# Side-chain swaps in a minibinder against an Alteromonadaceae heme NO-binding protein

The target was a heme NO-binding domain-containing protein from Alteromonadaceae.

Target sequence: MKGIIFQKLEMFVEQTWSEELWDELLLECNPKSGGAYTANALYDDNEFFQLVTSLCEKQGLEMVAAQRAFGQWLFAELLKMTPHDISGYTTTFSFLEAVENIVHVEVLKIHQDAVLPSFEFLEHSETHMKMVYRSPRQLCYFCEGLIEALAKHLNENISVRQIECEHEGHERCVLQLDRL

Starting minibinder: SKEEEYERLWKEFEEKAEKYMETGSEKDKKEALKAAYELVKFMDENFGNVSDEFVYNFLFAYMFYLILQ

A model of the two together, with the target as the first chain:
Amino acid sequence: MKGIIFQKLEMFVEQTWSEELWDELLLECNPKSGGAYTANALYDDNEFFQLVTSLCEKQGLEMVAAQRAFGQWLFAELLKMTPHDISGYTTTFSFLEAVENIVHVEVLKIHQDAVLPSFEFLEHSETHMKMVYRSPRQLCYFCEGLIEALAKHLNENISVRQIECEHEGHERCVLQLDRL
Amino acid sequence: SKEEEYERLWKEFEEKAEKYMETGSEKDKKEALKAAYELVKFMDENFGNVSDEFVYNFLFAYMFYLILQ
Repeated sequence: MKGIIFQKLEMFVEQTWSEELWDELLLECNPKSGGAYTANALYDDNEFFQLVTSLCEKQGLEMVAAQRAFGQWLFAELLKMTPHDISGYTTTFSFLEAVENIVHVEVLKIHQDAVLPSFEFLEHSETHMKMVYRSPRQLCYFCEGLIEALAKHLNENISVRQIECEHEGHERCVLQLDRL
Repeated sequence: SKEEEYERLWKEFEEKAEKYMETGSEKDKKEALKAAYELVKFMDENFGNVSDEFVYNFLFAYMFYLILQ
């Protein structure tokens, strides 16, 4: 997992609760990184899940709710960082397709040997989308939170849920998106 | 070549966008947007028409992609 995600998790905890809580998470978890994260460096995914588990225990949160809340918070942060409001010219579905078909494709042309997260669109219509989120990391609920926040920002009423797939032996989730 | 220039512009954009995502500073925002404009302008001139809205959405889409990694 890239250090930028840990840096954003620190910001999320500090802004939502306190700097003291973040320090408590670090003391309890004692991560190999020491809590010092460089944005482009890679860190053990277990450090992330240990920190979020400790957060959940201390704040009385469910893991699903914590990941969704972090995803929603991080989307709001991205929105503050960029020139905004594209709702007149894009939809949730078209944006997710652009991330995969433009951004991910071009990144792979530049970084040919990289193992990168991907979207695969299994079913697609104006009202429904079934997509695979492939990542070396199990961040399905975080991804749901991001997509839910995106849909709300675009003024679309879209439900997002996971569909389990037992015959797949690698890290992925299948998401069903329905325009309500 | 066009491929070498495209690769150079893309790598410059990646570097500036990632720096902006880390710092959130106004300086880094301006640099990331400038790199995005130059990349998308090159794409429009060499690979097809791209709207001005695409330029603004391109930076956002790239940052959205980064957090999924």

All structures and binding effects described here came from computation, and none was measured experimentally.

## E14Q and Y62F

The binder swaps E14Q and Y62F ranked worse than the template, the best design so far. E14 had hydrogen-bonded to target H111, and Y62 had rested against target V103. Neither replacement held a steady contact, and binder Y65 also lost its hydrogen bond to target H104.

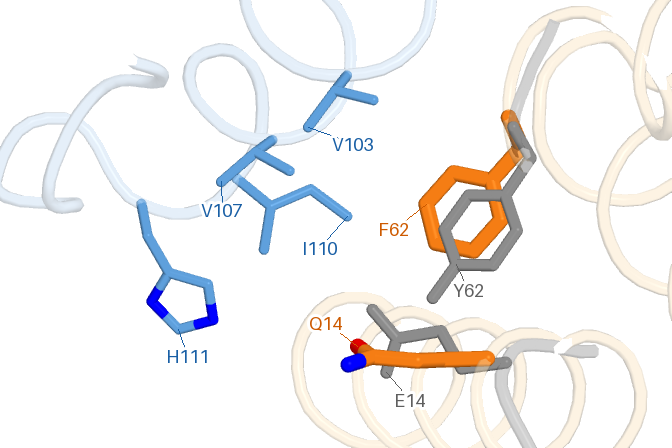
E14Q and Y62F near target V103 and H111, with old side chains gray, new ones orange and target residues blue. Each close-up shows one of several predicted models, with close polar atoms joined by dashes; the text follows the consensus of the predictions, so the two can differ.

## W10M and Y62M

With W10M and Y62M, predicted affinity was far lower, and no reliable binding pose emerged. W10 had covered target E106, V107 and I110, and Y62 had met V103. Flexible methionines may have been poor substitutes for these broad rings.

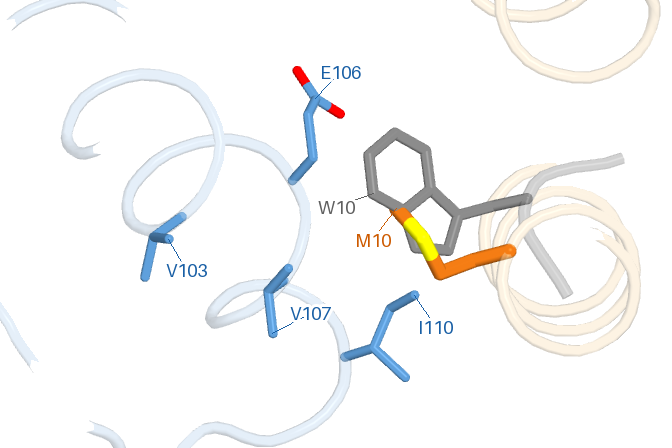
W10M beside target V103, E106, V107 and I110.

## F60Y, Y65M and L68D

Together, F60Y, Y65M and L68D were expected to hurt badly, leaving the placement uncertain. All lay on helix 3, where F60 had contacted target F75 and F95, Y65 had bonded to H104, and L68 had nestled against F119 and L146. Burying aspartate there was a plausible liability, though untested alone.

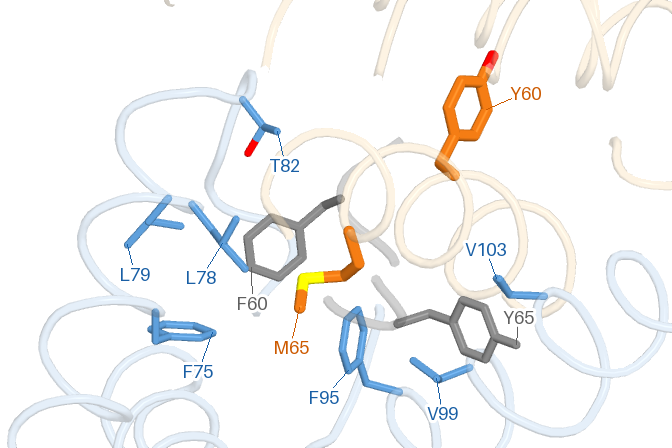
Y65M and F60Y overlaid on the template's pose, near target F75, F95 and V103.

## Y62I and Y65D

The Y62I and Y65D mutant ranked far worse and could not be placed reliably. Both tyrosines had touched target V103, with Y65 also reaching V99 and V107. A short, charged aspartate probably suited these valines poorly.

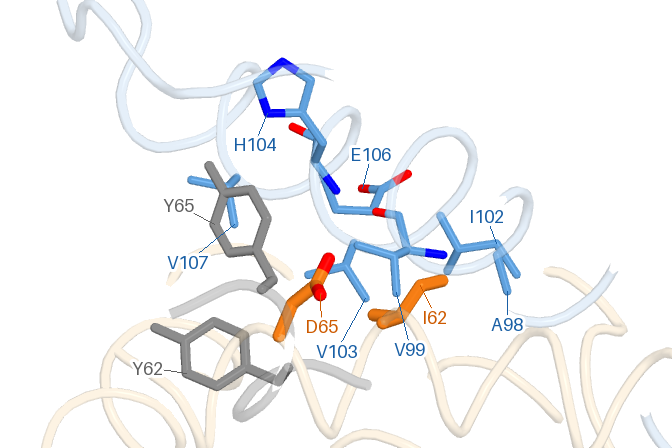
Y65D and Y62I overlaid on the template's pose, near target V99, V103 and V107.

## E14M, L33F and Q69L

Combining E14M, L33F and Q69L was predicted to diminish binding sharply. E14 had bonded to target H111, L33 on helix 2 had touched P83, and the terminal Q69 had met P117 and R137. Without a dependable pose, the cause remained unclear.

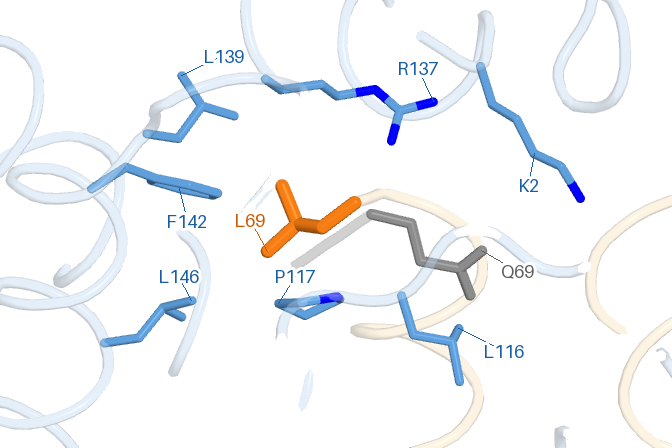
Q69L near target P117, R137 and L139.

## L59M and L68M

L59M with L68M left predicted affinity about level, so the template stayed. M59 only grazed target T82. M68 retained leucine's contacts with target F119 and Y133 but lost C143 and L146, suggesting some latitude among hydrophobic side chains here.

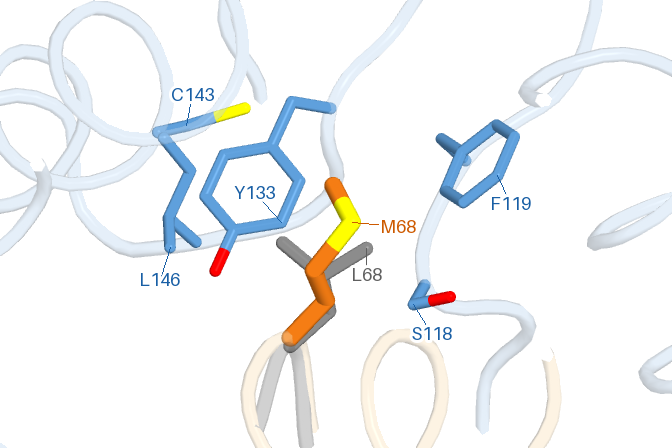
L68M among target F119, Y133, C143 and L146.

## A61I and M63L

A61I and M63L ranked far worse, with no convincing bound arrangement. On helix 3, A61 had sat against target F95, and M63 against L78 and M81. Isoleucine may have crowded a space sized for alanine, though M63L could also have contributed.

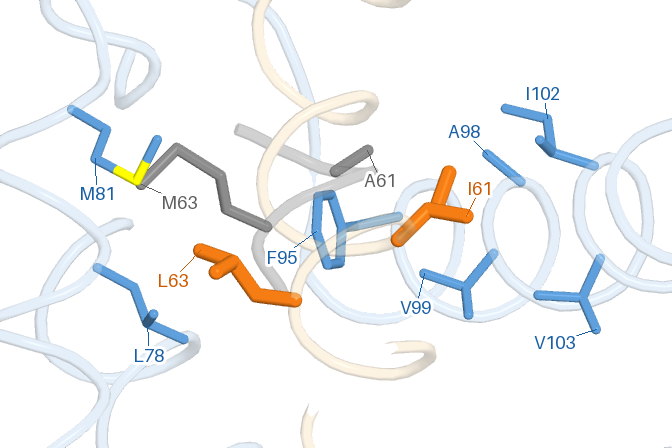
A61I and M63L near target L78, M81 and F95.

## F60L and I67V

F60L and I67V were expected to help, and this mutant became the template. L60 kept the phenylalanine's partners, including target F75, L78 and F95, and added I86. V67 preserved contacts with target I5, L74, L78 and L146. Smaller hydrophobic groups perhaps let helix 3 settle more comfortably.

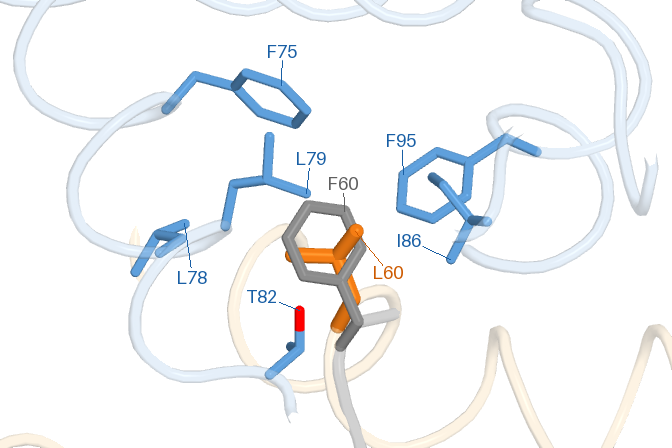
F60L among target F75, L78, I86 and F95.

## E18R and Q69K

Predicted affinity was much lower with E18R and Q69K, and the pose became doubtful. In the template, E18 on helix 1 formed a salt bridge with target K2, while Q69 hydrogen-bonded to S118. Reversing the charge at 18 likely turned attraction into repulsion.

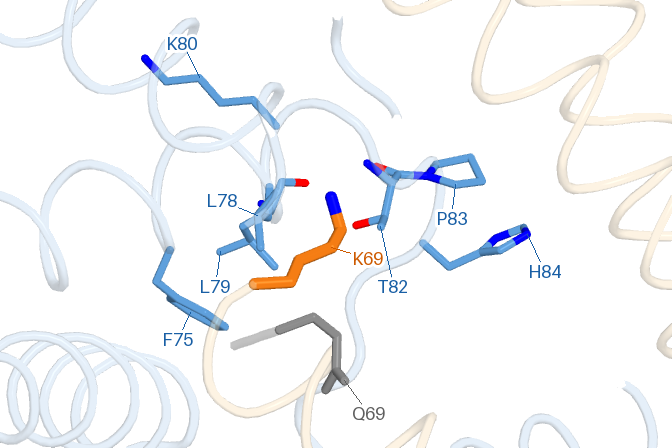
Q69K overlaid on the template's pose, with target L79, K80 and T82 drawn.

## F58W and Y65H

F58W and Y65H were expected to hurt substantially. F58 had merely brushed target I102, whereas W58 leaned on V103. H65 kept tyrosine's contacts, including the hydrogen bond to target H104, and added L116. Binder Y56 lost target H84, but the contacts hardly explained so large a drop.

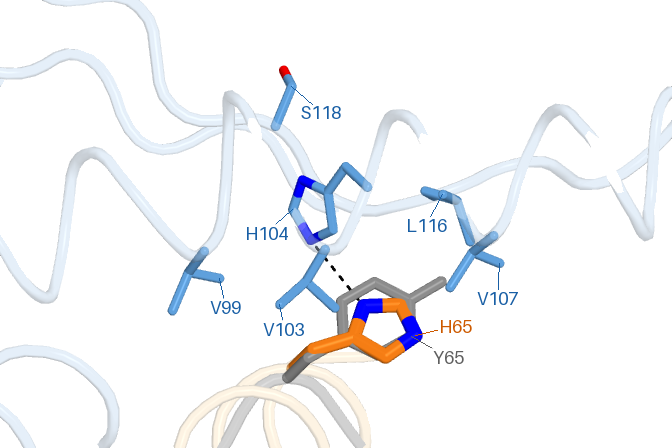
Y65H near target V103, H104, V107 and L116.

## Y6F, E53F and Y62F

The mutant carrying Y6F, E53F and Y62F ranked far worse and lacked a trustworthy pose. Y6 had hydrogen-bonded to target E106, which a phenylalanine side chain cannot do, while E53 had touched Y89 and Y62 had touched V103. Y62F had again accompanied a decline, but was never tested alone.

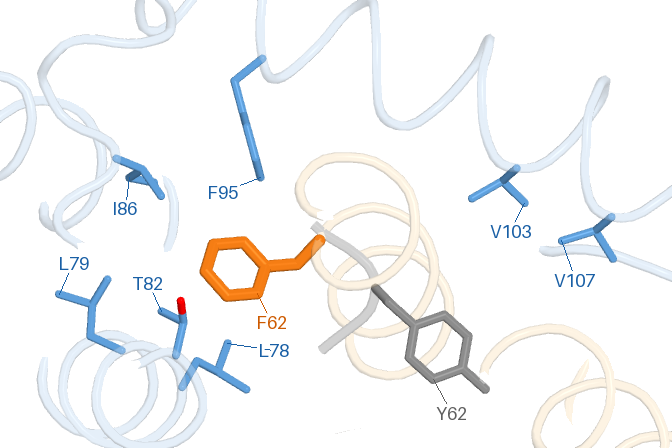
Y62F with target F95, V103 and V107.

## G24V and Y56P

G24V and Y56P were predicted to boost binding and were carried forward. In a binder loop, valine rested on target M81, which glycine had scarcely reached. P56 kept target H84 and added P83, perhaps also stiffening the start of helix 3. On helix 1, Y6 and W10 left target E106, while E14 gained a salt bridge to K109 despite approaching the like-charged E106.

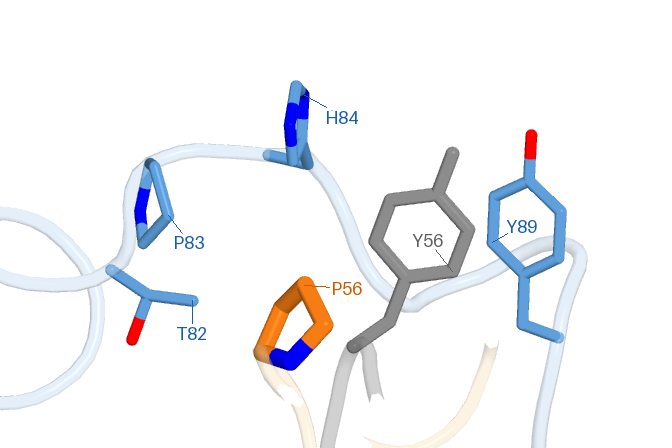
Y56P beside target P83 and H84.

## K29Q, N57K and Y65L

Predicted affinity was higher with K29Q, N57K and Y65L, which all entered the template. Q29 kept target P83 and added a hydrogen bond to the M81 backbone. Where N57 had made only glancing contacts, the longer K57 bonded to target T90 and S94 and lay against F95. L65 exchanged target E106 for V99 while retaining I102 and V103, a hydrophobic setting that plausibly suited leucine. Binder F54 also gained target H84, I86 and Y89. No single swap could be credited.

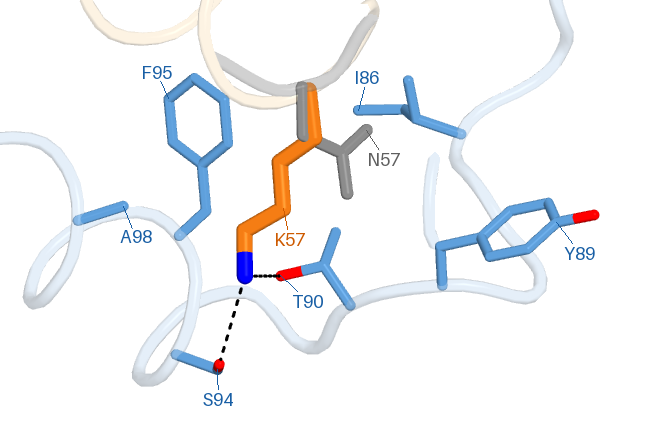
N57K near target T90, S94 and F95.

## V24G and F64R

V24G with F64R ranked far worse, and no credible pose remained. Glycine removed the side chain that had touched target M81. Arginine brought charge to the position where F64 had sat among target F75, F95, L96, V99 and L146, probably the larger cost.

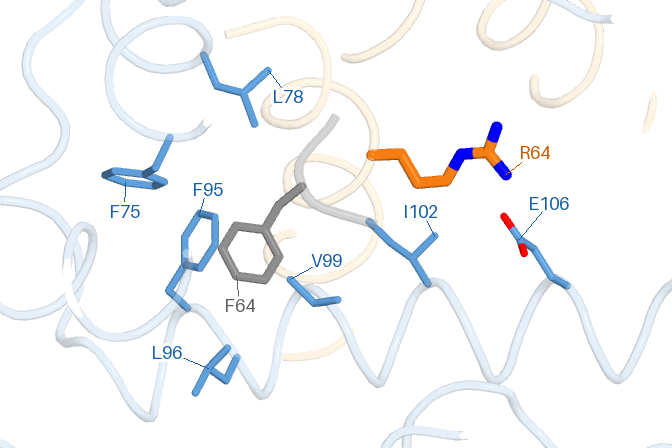
F64R overlaid on the template's pose, among target F75, F95, L96 and V99.

## F54L and L66E

F54L and L66E were expected to hurt. E66 formed a salt bridge with target K2, which leucine had only skimmed, but L54 lost the ring's hold on target H84, I86 and Y89. The new charge pair apparently did not make up for the lost packing.

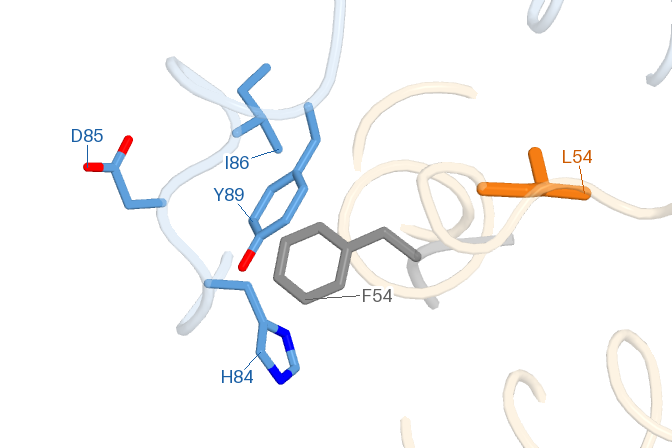
F54L near target H84, I86 and Y89.

## E22K and L68E

E22K and L68E were predicted to diminish binding severely, and the placement was unreliable. E22 had hydrogen-bonded to target Q7, and L68 had lodged against Y133, F142, C143 and L146. As with aspartate earlier, an acid probably fitted this hydrophobic pocket badly, although lysine near target K8 may also have been unfavorable.

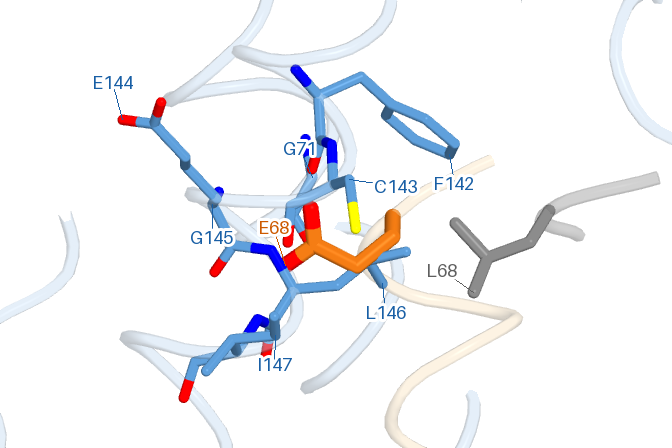
L68E overlaid on the template's pose, near target F142, C143 and L146.

## The final design and what the target favored

The best design carried G24V, K29Q, Y56P, N57K, F60L, Y65L and I67V. It ranked far better than the start, with a confidently predicted interface.

Final sequence: SKEEEYERLWKEFEEKAEKYMETVSEKDQKEALKAAYELVKFMDENFGNVSDEFVPKFLLAYMFLLVLQ

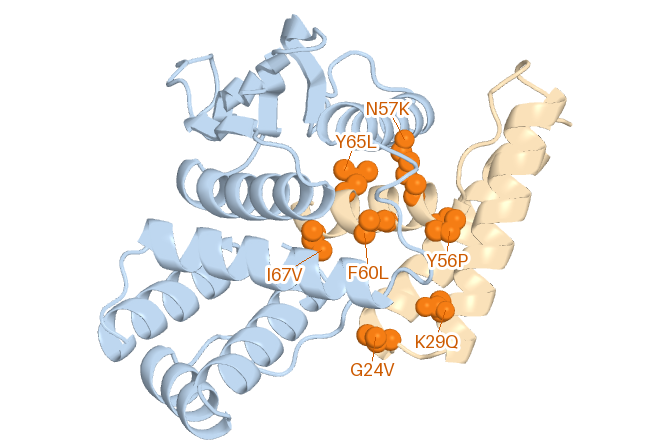
The final complex, with the target pale blue, the binder pale orange and the changed side chains as orange spheres.

The predictions favored a hydrophobic helix 3 lying against target L78, F95, V99, I102 and L146. On the binder, that meant moderate aliphatic side chains at 60, 65 and 67, alanine at 61, phenylalanine at 64, and leucine or methionine at 68.

Around this core, they favored binder V24 and Q29 at target M81, F54 and P56 at the H84 loop, and K57 reaching T90 and S94. Binder W10 covered target I102 and V105, while glutamates at 14, 18 and 22 met target K109, K2 and Q7.

Charge at binder positions 64, 65 or 68, charge reversal at 18 or 22, added bulk at 61, and replacement of W10, F54 or Y62 all appeared in mutants that ranked worse. They looked best avoided, though each came with other swaps, leaving its individual cost an inference.